Researcher: The target is [ribosomal protein bS18]-alanine N-acetyltransferase from Pseudomonadota: MRIDDIEQIMVIENSVYPHPWTRGNFLDSLYSRYETAVLRDTTYDVMGYYLVMLAVDEAHLLNITVRRDLHGKGYGRLLLDNMVAMARDKAMSSVLLEVRPSNARALAIYEHYGFSRIGQRKGYYPADGNTREDAIVMRLPI

The starting antibody Fv is: VH: DVQLQESGPSLVKPSQTLSLTCSVTGDSIRPGYWSWIRKFPGNRLEYMGYVFFDGRIDYNPSLKSRISITRDTSKNQYYLDLNSVTTEDTATYYCANSNTGYWGQGTLVTVSA VL: DIVLTQSPATLSVTPGNSVSLSCRASQSILNFLHWYQQKSHESPRLLIKAASTLLSGIPSRFSGSGSGTDFTLSINSVETEDFGMYFCQQSESLVRTFGGGTKLEIK

Co-folded model of the target and the binder:
Amino acid sequence: MRIDDIEQIMVIENSVYPHPWTRGNFLDSLYSRYETAVLRDTTYDVMGYYLVMLAVDEAHLLNITVRRDLHGKGYGRLLLDNMVAMARDKAMSSVLLEVRPSNARALAIYEHYGFSRIGQRKGYYPADGNTREDAIVMRLPI
Amino acid sequence: DVQLQESGPSLVKPSQTLSLTCSVTGDSIRPGYWSWIRKFPGNRLEYMGYVFFDGRIDYNPSLKSRISITRDTSKNQYYLDLNSVTTEDTATYYCANSNTGYWGQGTLVTVSA
Amino acid sequence: DIVLTQSPATLSVTPGNSVSLSCRASQSILNFLHWYQQKSHESPRLLIKAASTLLSGIPSRFSGSGSGTDFTLSINSVETEDFGMYFCQQSESLVRTFGGGTKLEIK
Repeated sequence: MRIDDIEQIMVIENSVYPHPWTRGNFLDSLYSRYETAVLRDTTYDVMGYYLVMLAVDEAHLLNITVRRDLHGKGYGRLLLDNMVAMARDKAMSSVLLEVRPSNARALAIYEHYGFSRIGQRKGYYPADGNTREDAIVMRLPI
Repeated sequence: DVQLQESGPSLVKPSQTLSLTCSVTGDSIRPGYWSWIRKFPGNRLEYMGYVFFDGRIDYNPSLKSRISITRDTSKNQYYLDLNSVTTEDTATYYCANSNTGYWGQGTLVTVSA
Repeated sequence: DIVLTQSPATLSVTPGNSVSLSCRASQSILNFLHWYQQKSHESPRLLIKAASTLLSGIPSRFSGSGSGTDFTLSINSVETEDFGMYFCQQSESLVRTFGGGTKLEIK
């Protein structure tokens, strides 16, 4: 993922999520040298992406996204396989992620891939009006 | 190298709010999981919680709603507020970067009448 | 909460000898166990992650082993700079916990 990708990424991010990351979040991630990847078509347009933070022995999957018109075609699994291979190469022992309970599609994808639910973080996500949303925490030993 | 340094008062009265600052310096300042850990007399360590740059938080349930961890990216600082302290909150407080496993030097805070 | 029990509480050793430090978990934590060193007047330093993976820049005389509930930090041929406190920490649960520590001191 490069700075030049962020314009296309923002279009995808805003179309896929009710609570998208900001442009600043993506820029901060690149300056922090998080592990990132971009999936491209034959015309080099962005199809999907991921961002991972490495923390000791844990790879934290912070964002994984496929363009909405490409859902259900195996591209999510392609990104997950690439991410797991990278995490193993970086000597991580597990992949962790957080997911909103209301995101039933993502939860089902992660469970099918092999993630197990290990807990819940109360008030993990910011929300409107001084409210917080809980997160389901999932882990994949690798 | 990333360096972390805690600052704030060394003495706090019971029922007050304990407020500490972690200043982050180095040749590479990175967003990440920025945490607070404390060491009680007798060497017991307690993980207090963290803040992430996009507003995500996680607090140790033992601290209930007394804890707040916040960040000011323009100053490269993050903060601990612990409300309604008692003498049982006397400890050495460390800020730490969860990405690297590096800790600050720690600051002793005594809660005393 | 997952309780980590470190033993012994204090270990006295003559430099050049080898030692083993124990950390026992109250339930299985797989290999999600980490070892920290804290010398006097210093911040803790991560030595070993995931039970056995040595961090870059840590001397090869340090090693870690174990899984499940029983873990060991070994120091082959202890050097004078190795004296200090050693803590284990688990990351299997969302509530991170630490062991009570082992003090390594000169005999």

All structures and outcomes here are inferred from computational predictions, not measured.

The first round is HC Ser98Ile/LC Leu94His, numbering sequentially along the heavy (HC) and light (LC) chains and leaving target residues unprefixed. What happens?

Modeller: It gives a far poorer predicted binder. HC Ser98 in CDR-H3 only grazes Ala55 and Val56, while LC Leu94 in CDR-L3 rests against Gly119, Gln120, Arg121 and Val137. Polar histidine may suit that patch badly, but the variant has no reliable placement to show which substitution matters.

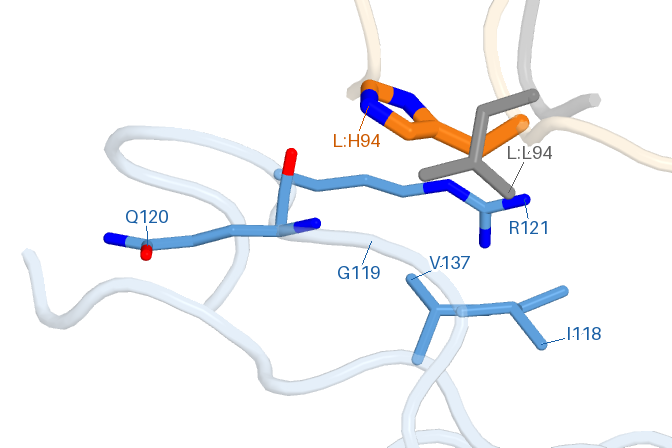
LC Leu94His, with the old side chain gray, the new one orange, and target residues including Gln120, Arg121 and Val137 blue. Only one of the repeated predictions is pictured each time, with dashes for its possible hydrogen bonds; the discussion ignores those that don't recur across predictions.

Researcher: What about LC Phe32Gly in CDR-L1?

Modeller: Again a far poorer predicted binder, with no dependable binding geometry. The ring lies against Ser93, Ser94 and Arg139, and glycine presumably leaves that surface uncovered.

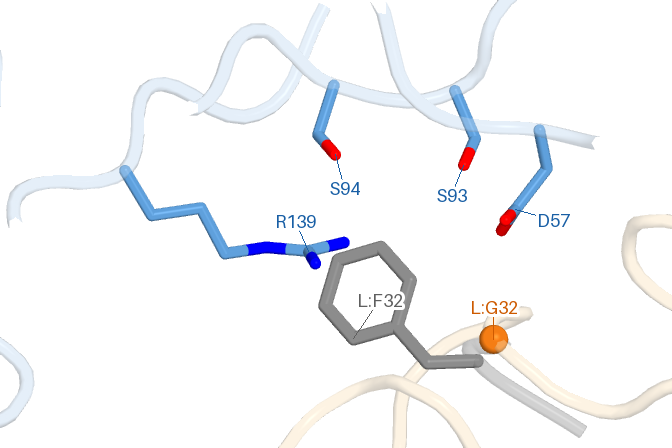
LC Phe32Gly near Ser93, Ser94 and Arg139.

Researcher: And HC Ile57Leu/LC Arg96Trp?

Modeller: This is also a far poorer predicted binder, so the starting design remains the current lead. HC Ile57 in CDR-H2 touches Arg132, and LC Arg96 in CDR-L3 forms a salt bridge with Glu58. Tryptophan cannot supply that charge, a plausible cause, though the new complex is too uncertain to interpret.

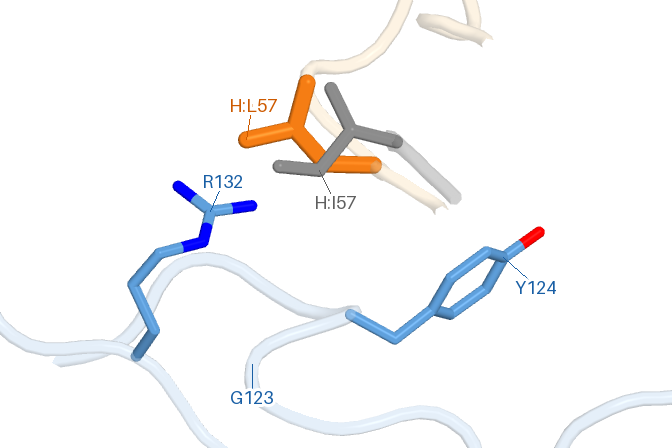
HC Ile57Leu near Gly123, Tyr124 and Arg132.

Researcher: How does HC Tyr33Arg/HC Gly55Ala fare?

Modeller: It is a comparable predicted binder and is not kept. At HC position 33 in CDR-H1, arginine retains Met53, loses His60 and pairs with Glu58, but sits near the positive Arg121. HC Ala55 loses glycine's backbone hydrogen bond to Arg132. Together with shifts elsewhere, the gains and losses may cancel.

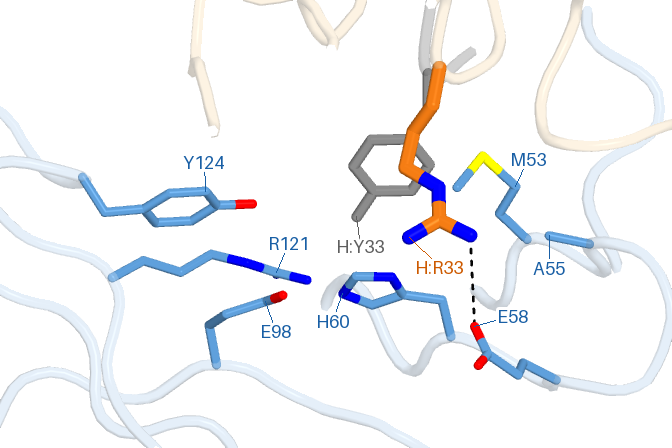
HC Tyr33Arg near Met53, Glu58, His60 and Arg121.

Researcher: What does HC Tyr33Leu/LC Phe32Tyr do?

Modeller: It makes a better predicted binder, which becomes the current lead. HC Leu33 gives up His60 but stays against Met53, a good hydrophobic partner. LC Tyr32 keeps a ring against Ser94 and Arg139. Elsewhere a few contacts disappear, while HC Asn99 gains hydrogen bonds to the backbone of Leu54 and Val56, and LC Lys49 to that of Ala91. The smaller leucine may let CDR-H3 settle closer, but neither substitution can be credited alone.

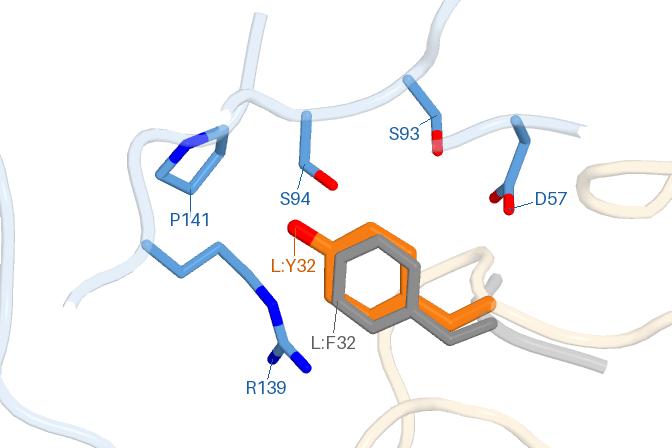
LC Phe32Tyr near Ser93, Ser94 and Arg139.

Researcher: And HC Pro31Thr in CDR-H1?

Modeller: The result is a better predicted binder, and threonine carries forward. Proline touches Ser32 and Tyr34; threonine keeps both and adds Asp28. The backbone hydrogen bond to Tyr34 moves from HC position 31 to HC Gly32. Removing proline's constraint probably lets the loop fit this surface more closely.

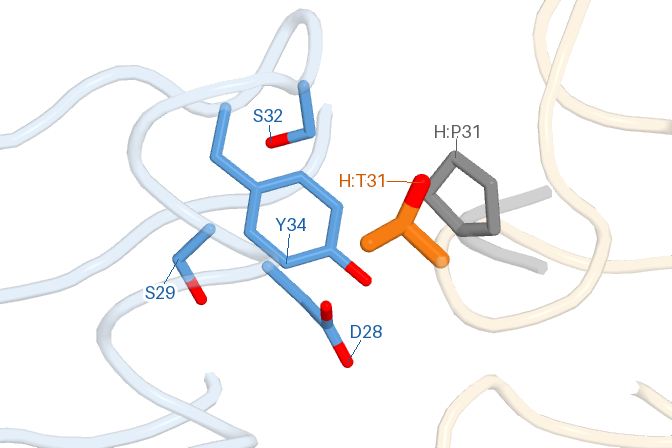
HC Pro31Thr near Asp28, Ser32 and Tyr34.

Researcher: What comes of HC Asp27Tyr/LC Asn31Arg?

Modeller: Predicted binding is about the same, and the current lead stays. In CDR-H1, tyrosine replaces aspartate's salt bridge to Arg33 with packing against it. In CDR-L1, arginine rests on Ser93, which asparagine hardly reaches. HC Arg56 loses Tyr125, and the exchange appears roughly even.

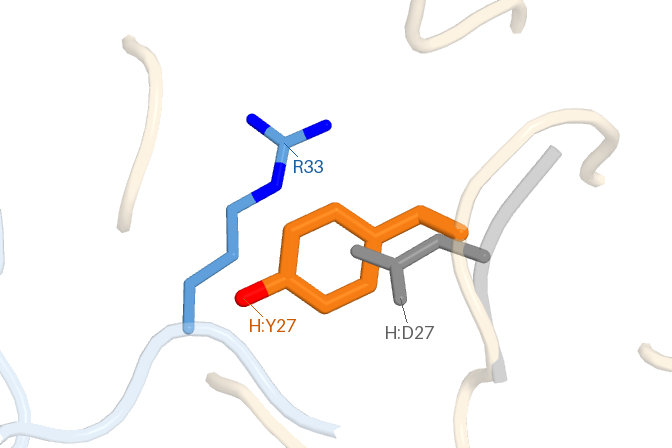
HC Asp27Tyr beside Arg33.

Researcher: How about HC Gly32Glu/HC Asn99Asp?

Modeller: That pair is a poorer predicted binder. Both acids form salt bridges with Arg33, and HC Glu32 keeps the backbone bond to Tyr34 while touching Tyr34 and Met53. However, HC Asp99 loses asparagine's Met53 contact and its bonds to Leu54 and Val56. The new charge pairs seemingly cannot replace that hold on the target's backbone.

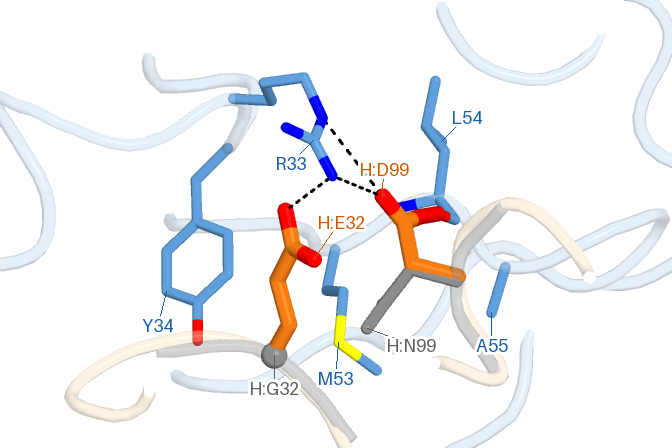
HC Gly32Glu/HC Asn99Asp near Arg33, Tyr34, Met53 and Leu54.

Researcher: And HC Gly32Arg/LC Ser91Arg?

Modeller: It is a poorer predicted binder than the current lead. HC Arg32 trades the Tyr34 bond for one to the backbone of Ser32 and brings positive charge near Arg33, which loses its salt bridge with HC Asp27. In CDR-L3, LC Arg91 touches Val56 but lacks serine's backbone bond to Arg139. Repulsion and lost bonds could both contribute.

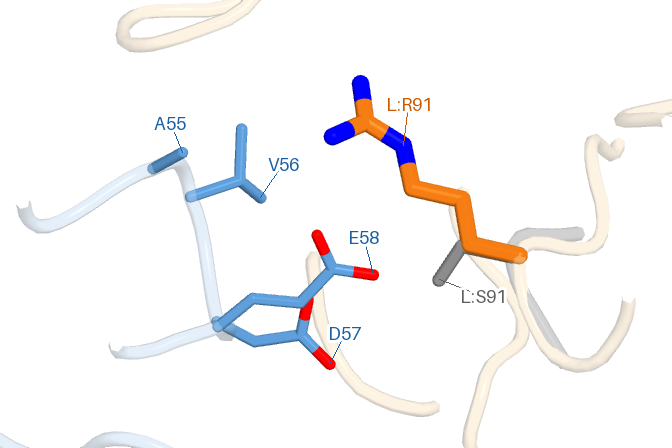
LC Ser91Arg near Val56, Asp57 and Glu58.

Researcher: What does HC Asn99Thr do by itself?

Modeller: It yields a similar predicted binder and is not adopted. Threonine keeps the Met53 contact and the backbone bond with Val56, and swaps the Leu54 bond for packing against Ala55. The Leu54 bond therefore looks replaceable.

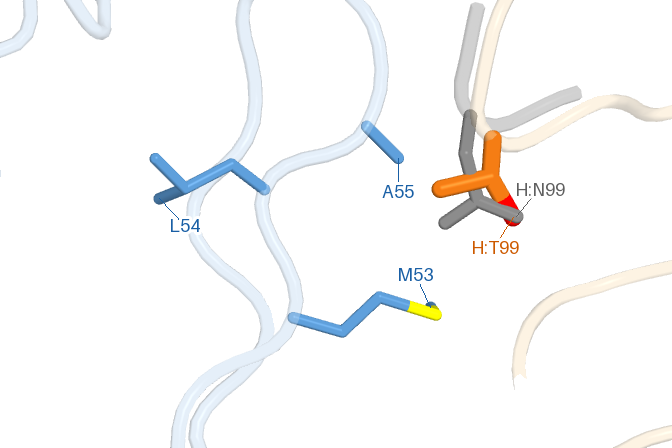
HC Asn99Thr near Met53, Leu54 and Ala55.

Researcher: And HC Asn99Asp/LC Tyr32Phe?

Modeller: This round produces a poorer predicted binder. HC Asp99 retains Met53 and Val56 but loses the Leu54 bond, plausibly because its side chain cannot donate one, and unlike threonine it adds no packing. LC Phe32 touches the same residues as tyrosine, although LC Ser91 loses its bond to Arg139. Either substitution could be responsible.

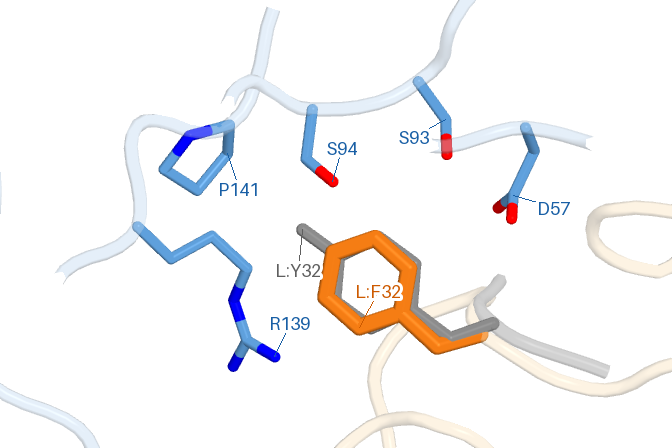
LC Tyr32Phe near Ser93, Ser94 and Arg139.

Researcher: What happens with HC Asp27Phe/LC Glu92Gly?

Modeller: Predicted binding is essentially unchanged, so the current lead stands. HC Phe27 lies against Arg33 in place of the salt bridge. LC Gly92 in CDR-L3 loses the salt bridge to Arg139 but preserves the backbone bond to it. Neither charge pair seems essential.

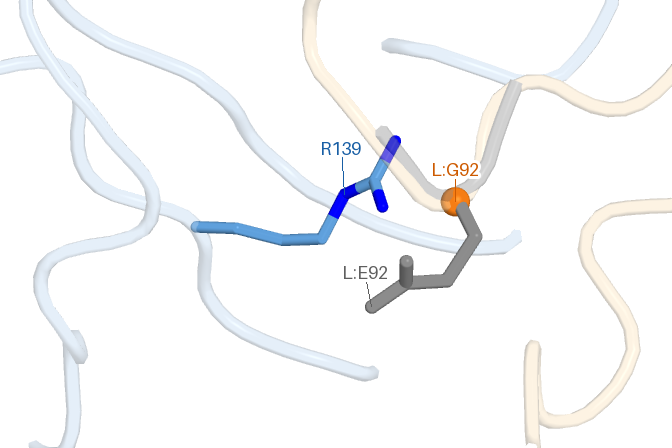
LC Glu92Gly beside Arg139.

Researcher: How does HC Gly32Arg/LC Ala50Glu compare?

Modeller: It is a far poorer predicted binder, with no trustworthy placement. LC Ala50 in CDR-L2 sits against Asp57, where glutamate would probably bring crowding and repulsion. Arginine may again disturb HC Gly32's bond to Tyr34 and repel Arg33.

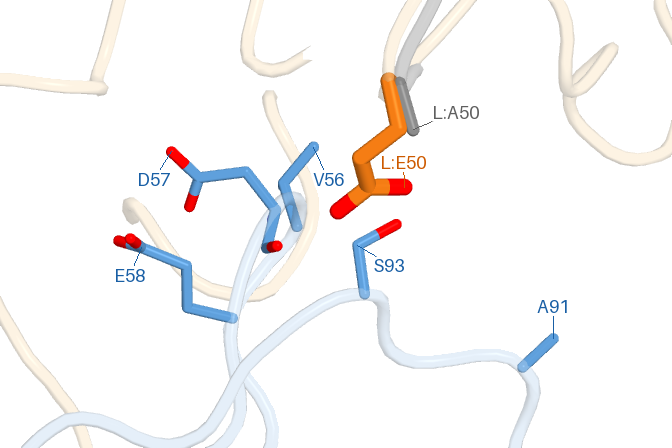
LC Ala50Glu near Val56, Asp57 and Glu58.

Researcher: And HC Phe53Gln/HC Asp54Met in CDR-H2?

Modeller: This is a better predicted binder and becomes the current lead. HC Phe53 touches Trp21 and Leu62, whereas glutamine lies against Tyr34 and hydrogen-bonds to it. HC Asp54 has no steady partner, but methionine reaches Trp21 and Asn25. HC Tyr50 also gains hydrogen bonds to Arg121 and Tyr124, while HC Phe52 exchanges Tyr124 for Met53. Methionine may take over covering the hydrophobic Trp21 while glutamine adds a polar anchor, though their contributions are not separated.

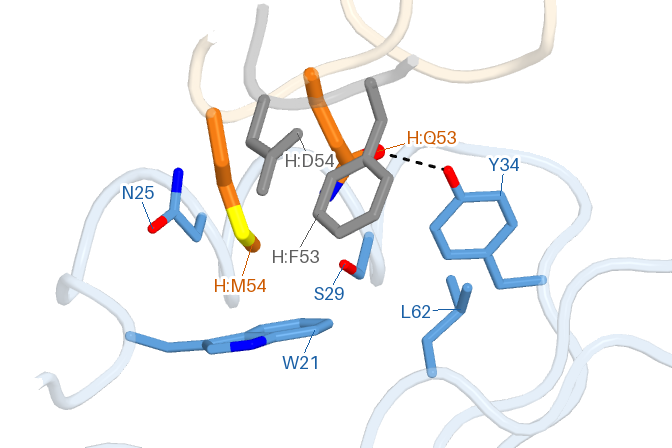
HC Phe53Gln/HC Asp54Met near Trp21, Asn25, Tyr34 and Leu62.

Researcher: Which design comes out best overall?

Modeller: The one carrying HC Pro31Thr/HC Tyr33Leu/HC Phe53Gln/HC Asp54Met/LC Phe32Tyr, a far better predicted binder than the start, with a confidently modelled interface: VH: DVQLQESGPSLVKPSQTLSLTCSVTGDSIRTGLWSWIRKFPGNRLEYMGYVFQMGRIDYNPSLKSRISITRDTSKNQYYLDLNSVTTEDTATYYCANSNTGYWGQGTLVTVSA VL: DIVLTQSPATLSVTPGNSVSLSCRASQSILNYLHWYQQKSHESPRLLIKAASTLLSGIPSRFSGSGSGTDFTLSINSVETEDFGMYFCQQSESLVRTFGGGTKLEIK

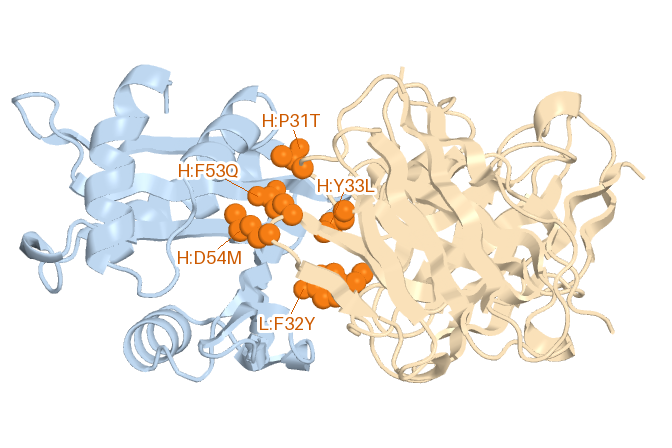
The final complex, with the target pale blue, the binder pale orange and the substituted side chains as orange spheres.

Researcher: What does this target want from a binder?

Modeller: The clearest predicted preferences, from single substitutions, are a ring at LC position 32 against Ser94 and Arg139, and threonine over proline at HC position 31. At HC position 99, neutral asparagine or threonine suits the stretch from Met53 to Val56.

From paired substitutions, the predictions favor HC Leu33 on Met53 together with LC Tyr32, and polar HC Gln53 on Tyr34 with hydrophobic HC Met54 on Trp21. Less directly, they favor keeping hydrophobic LC Leu94 by Val137, positive LC Arg96 by Glu58, and small residues at HC position 32 and LC positions 50 and 91. The acids HC Asp27 and LC Glu92 appear negotiable.

They argue against aspartate at HC position 99, positive charge beside Arg33, negative charge beside Asp57, and adding salt bridges at the expense of hydrogen bonds to the target's backbone.